# Reshaping a minibinder against a mycobacterial secreted protein

A phenylalanine near the C-terminus was the landmark of this site, with the binder's first helix lying against it. The target was a secreted protein from the Mycobacterium simiae complex, and the binder had 74 residues, forming two helices joined by a loop. Every structure and binding effect described here was computed, not measured.

Target sequence: MHGWKRLAACGAAFTASMSTVATAGIATAGAEGGTIVVLDSKLRRCDFSLVSTVPMVPRSALGTGQVIVHTSGGKAVAEVTLSDAPAPGTHFDVVLIQEPRPAAGNCGPGDPGTAFSGLDTDAAGGGTVTVSDTIRPGTTGVWVLIQRPNPNSQNPAEFYTSEFVAPV

Starting binder: SREELEELLRYLKQKLEMKKFRPKNYAKQFKKYKAKGAKGPYFTEEYFKKQMAEMKQDQEELEALYEKYKKELQ

That phenylalanine was target F164. Each variant was built on, and compared with, the reference, meaning the best binder up to that point. Only mutations that improved on it were carried forward.

## 1. K70→L

Binder K70, late in helix 2, had no lasting contact with the target. Under K70→L, predicted binding was essentially unaffected. Leucine found no partner either, so the position seemed to lie outside the interface.

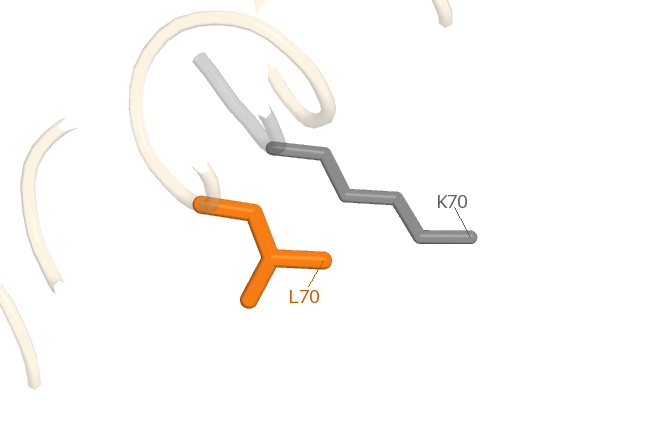
K70→L, with the old side chain gray and the new one orange; target residues, otherwise blue, were too distant to draw. In every panel, a dashed line is a polar contact in that particular model; the text follows the consensus of the predictions, so the two can differ.

## 2. Q29→L + D58→T

In helix 1, Q29 rested against target T35 and F164, while D58 in helix 2 paired with target K42, near the like charge of target D40. Bearing both mutations, the binder was predicted to bind less strongly. It could not be placed reliably, and I could not separate the loss of the amide from that of the salt bridge.

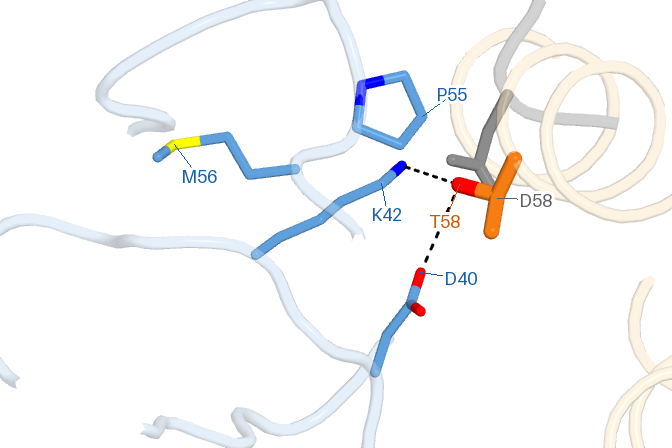
D58→T, with target D40, K42, P55 and M56.

## 3. K32→V

K32 in helix 1 only grazed target G34. The modelled grip of the K32→V variant neither tightened nor loosened. Valine made no consistent contact, suggesting that the lysine had contributed little.

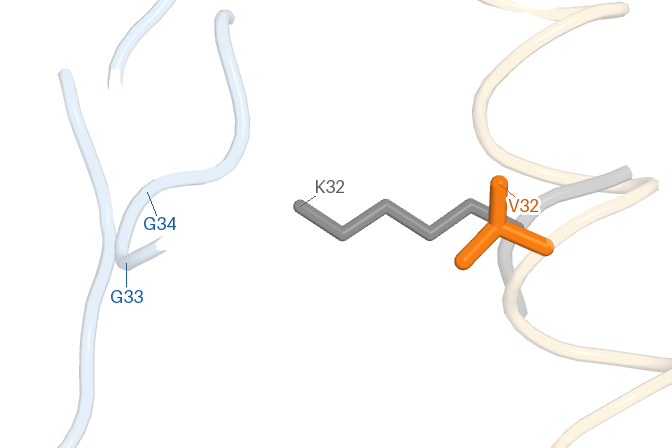
K32→V, with target G33 and G34.

## 4. F21→H + A38→M

F21 in helix 1 lay against target V38, and A38 in the binder's loop brushed target P167. The computed verdict on this pair was destabilizing for binding. No dependable pose emerged. A polar imidazole may have suited the valine less than a phenyl ring did, or methionine may have been too long for its spot.

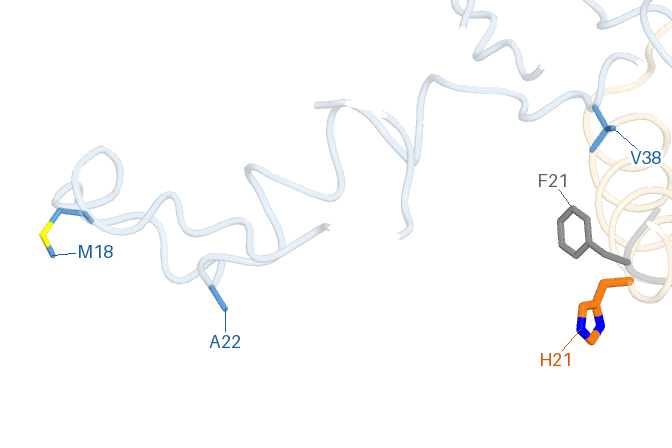
F21→H, with target residues including V38.

## 5. N25→M + Y42→K

N25 in helix 1 hydrogen-bonded to the backbone of target I36. Y42, in the loop, nestled against target E99, P100 and V165, hydrogen-bonding to E99 and the target's D47 backbone. With both mutations, predicted binding was sharply down against the reference. The binder's placement became uncertain. Probably neither flexible replacement could reproduce the original geometry, though their shares of the damage were unknown.

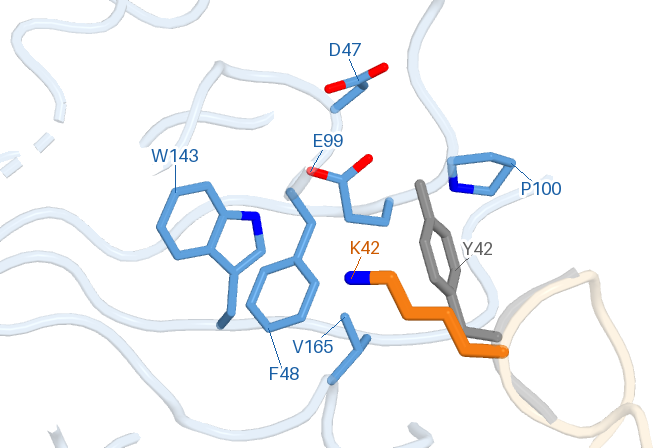
Y42→K laid onto the earlier design's pose, with target D47, F48, E99, P100 and V165.

## 6. Y47→S

Y47 in helix 2 skimmed target F48. The Y47→S variant's predicted affinity stayed about level with the reference. Serine lost touch with the target, and binder Y33 left target F164. New contacts, including binder Y42 against target F48 and binder P41 against target P100, may have compensated.

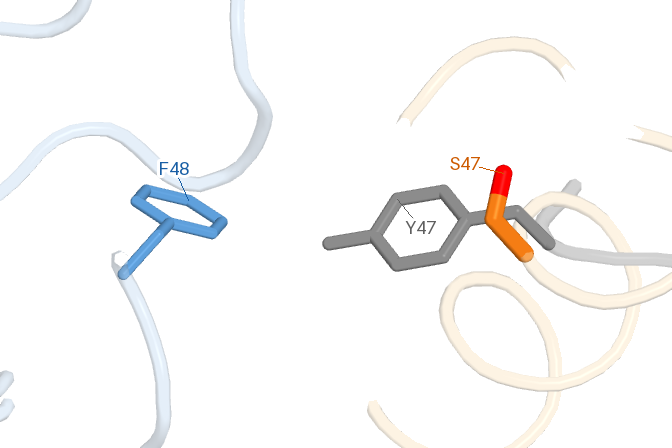
Y47→S, with target F48.

## 7. Y26→K

Y26 in helix 1 leaned on target F164. Under Y26→K, predicted binding was much worse, and the complex had no trustworthy arrangement. As this was a single mutation, I inferred that F164 needed a broad aromatic partner here, which a slender, charged lysine could not provide.

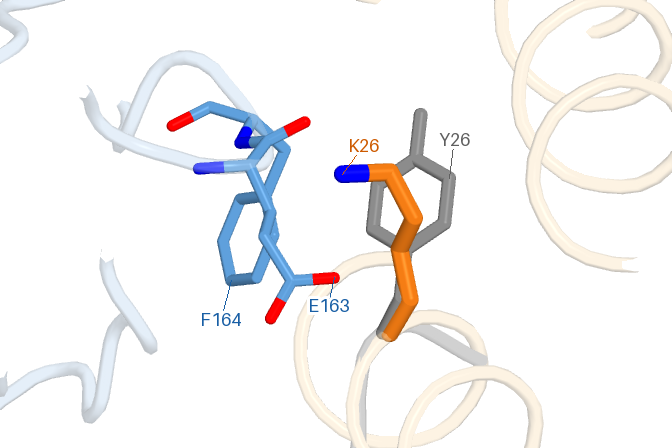
Y26→K laid onto the earlier design's pose, with target E163 and F164.

## 8. K15→E

K15 in helix 1 ran along target L62 and hydrogen-bonded to the backbone of target G63. Bearing K15→E, the binder was expected to bind less strongly. Its pose was unresolved, but chemistry suggested a reason: a carboxylate cannot replace lysine as a hydrogen-bond donor, and nearby target D40 would repel it.

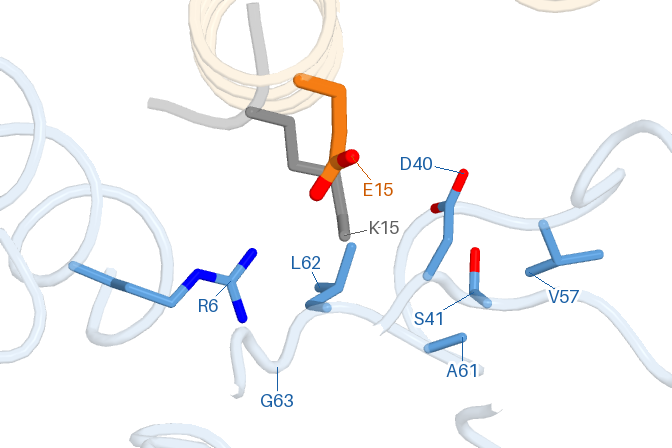
K15→E, with target D40, S41, A61, L62 and G63.

## 9. A38→V

Loop residue A38, in glancing contact with target P167, was now mutated alone. The modelled grip tightened, and the A38→V variant became the reference. Valine settled against that proline, and binder E61 picked up target P55. A compact, branched hydrophobe plausibly filled a gap that alanine had left open.

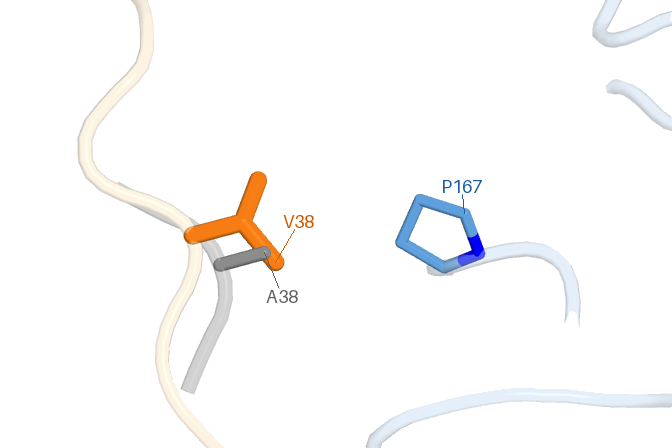
A38→V, with target P167.

## 10. Q29→M

Binder Q29 still touched target T35 and F164. The prediction marked Q29→M as destabilizing for binding. Methionine kept only T35, and other helix 1 contacts disappeared: K15 with target L62, F21 with target V38, and N25 with target I36. Glutamine may therefore have helped seat the whole helix.

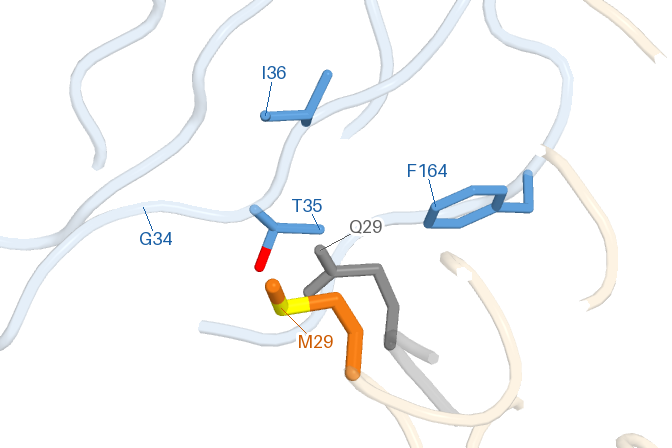
Q29→M, with target G34, T35, I36 and F164.

## 11. L12→F

L12 in helix 1 had no regular partner on the target. With L12→F, computed binding was flat against the reference. The ring reached target L62, but binder E61 lost target P55, so the added hydrophobic contact apparently brought no net benefit.

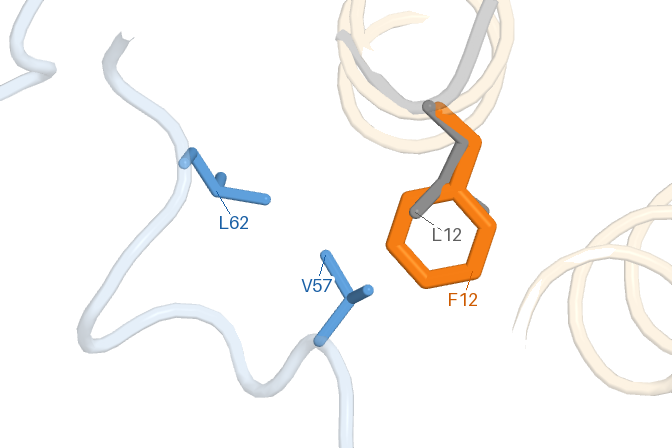
L12→F, with target V57 and L62.

## 12. R22→A

R22 in helix 1 pressed against target V38 and E163 and formed salt bridges with target D40 and E163. The R22→A variant's predicted affinity rose far above the reference, and the mutation was kept alongside A38→V.

Alanine still touched target V38, and binder M18 regained target T64, although binder E61 let go of target P55. My reading was that the small side chain let the helix sit more comfortably. Confining an arginine and stripping away its water can cost more than its salt bridges repay.

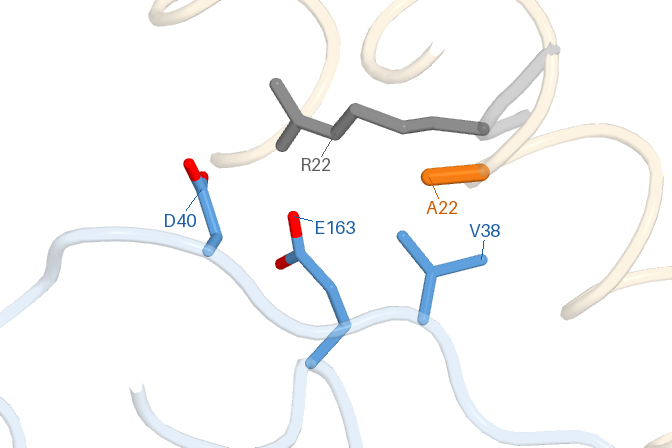
R22→A, with target V38, D40 and E163.

## 13. M18→S + D58→S

Binder M18, in helix 1, covered target V38 and T64, while binder D58 still paired with target K42 close to target D40. Under the two mutations, predicted binding was better, and both entered the reference.

Binder S18 kept target T64, and S58 only brushed the aspartate's former neighbours. Binder K15 gained a salt bridge to target D40, binder K19 packed against that same aspartate, and binder E54 paired with target R44. Less bulk, less repulsion or both may have helped, since neither mutation was tested alone.

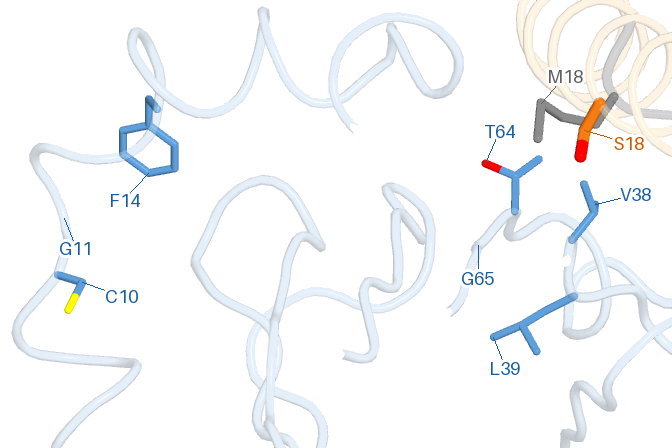
M18→S, with target V38, L39, T64 and G65.

## 14. M55→R

M55 in helix 2 lay against target E163. Bearing M55→R, the binder was predicted to bind far less strongly. Arginine added a salt bridge and a backbone hydrogen bond to E163, yet binder K15 and K19 each lost an interaction with target D40, and binder S18 left target T64. As at position 22, a bulky cation beside E163 seemed to interfere with the seating of helix 1.

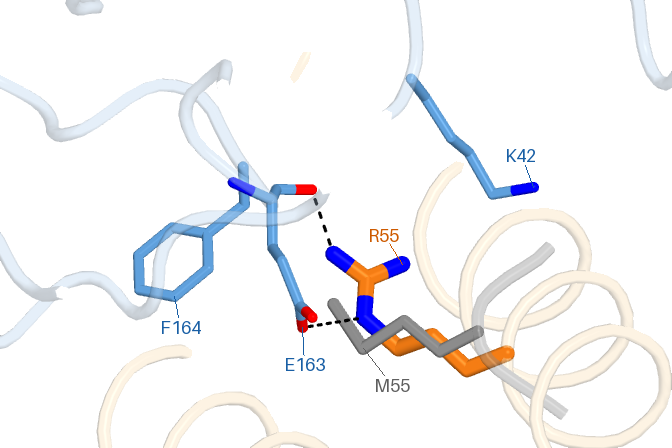
M55→R, with target K42, E163 and F164.

## 15. L65→I

L65 in helix 2 touched target V57. The L65→I variant's predicted grip was neither tighter nor looser. Isoleucine gave up the contact, which suggested that this peripheral packing mattered little.

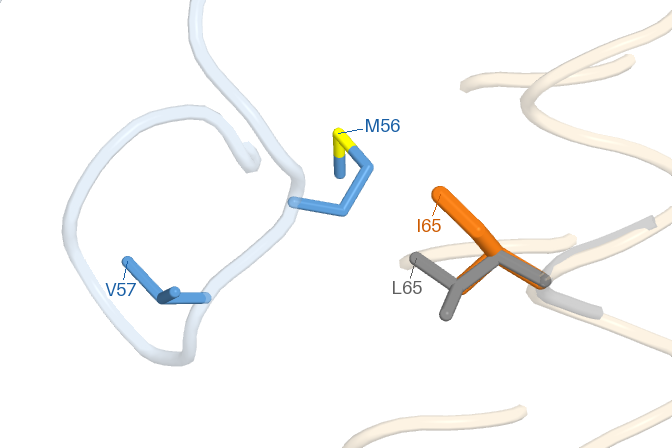
L65→I, with target M56 and V57.

## 16. K15→R + E54→A

Binder K15 now paired with target D40, lay against target M56, and hydrogen-bonded to target S41 and the A61 and G63 backbone. E54 in helix 2 bridged to target K42 and R44 and touched target L50, though it sat near the like-charged target E163. The pair was computed to be destabilizing for binding.

Arginine kept the D40 bridge and touched target L62 but lost lysine's hydrogen bonds, while alanine reached nothing. Binder Q51 also lost its bond to the target's E163 backbone. Either mutation could have been responsible.

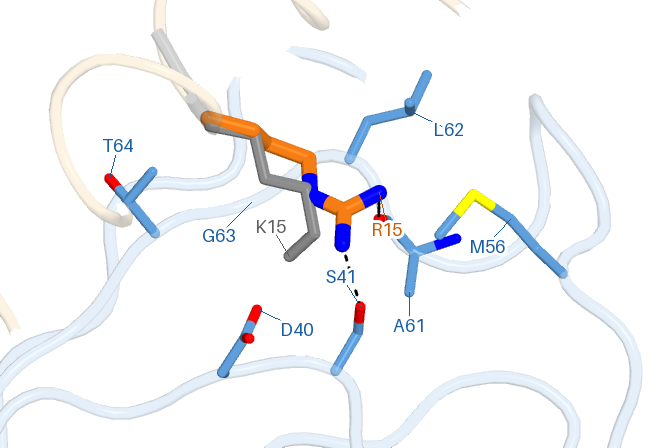
K15→R, with target D40, S41, M56, A61, L62 and G63.

## What the predictions favored

The best design carried M18→S + R22→A + A38→V + D58→S. It had a confidently modelled interface and was predicted to bind far better than the starting binder.

Final binder: SREELEELLRYLKQKLESKKFAPKNYAKQFKKYKAKGVKGPYFTEEYFKKQMAEMKQSQEELEALYEKYKKELQ

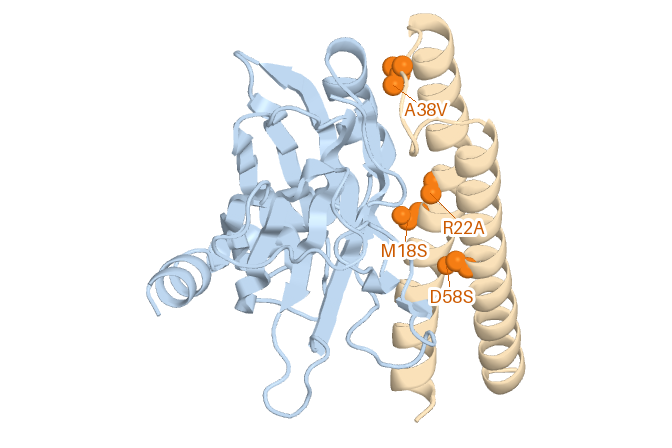
The final complex, with the target pale blue, the binder pale orange and the side chains changed from the start as orange spheres.

On the binder, the predictions favored aromatic Y26 and polar Q29 against target F164, lysine at 15 between target D40 and the neighbouring loop backbone, and a compact hydrophobe at 38 against target P167. Binder F21, N25, Y42 and E54 also looked worth keeping for their packing and polar contacts, although each was changed only in a pair. Binder F43 packed against the target's C-terminal stretch but was never tested.

Small side chains were favored around target V38 and D40: clearly alanine at binder position 22, and jointly serines at 18 and 58. The mutations tried at binder positions 12, 32, 47, 65 and 70 made little difference. The predictions argued against an acid at 15, lysine at 26, methionine at 29, and arginine at 22 or 55, even where it formed a salt bridge with target E163.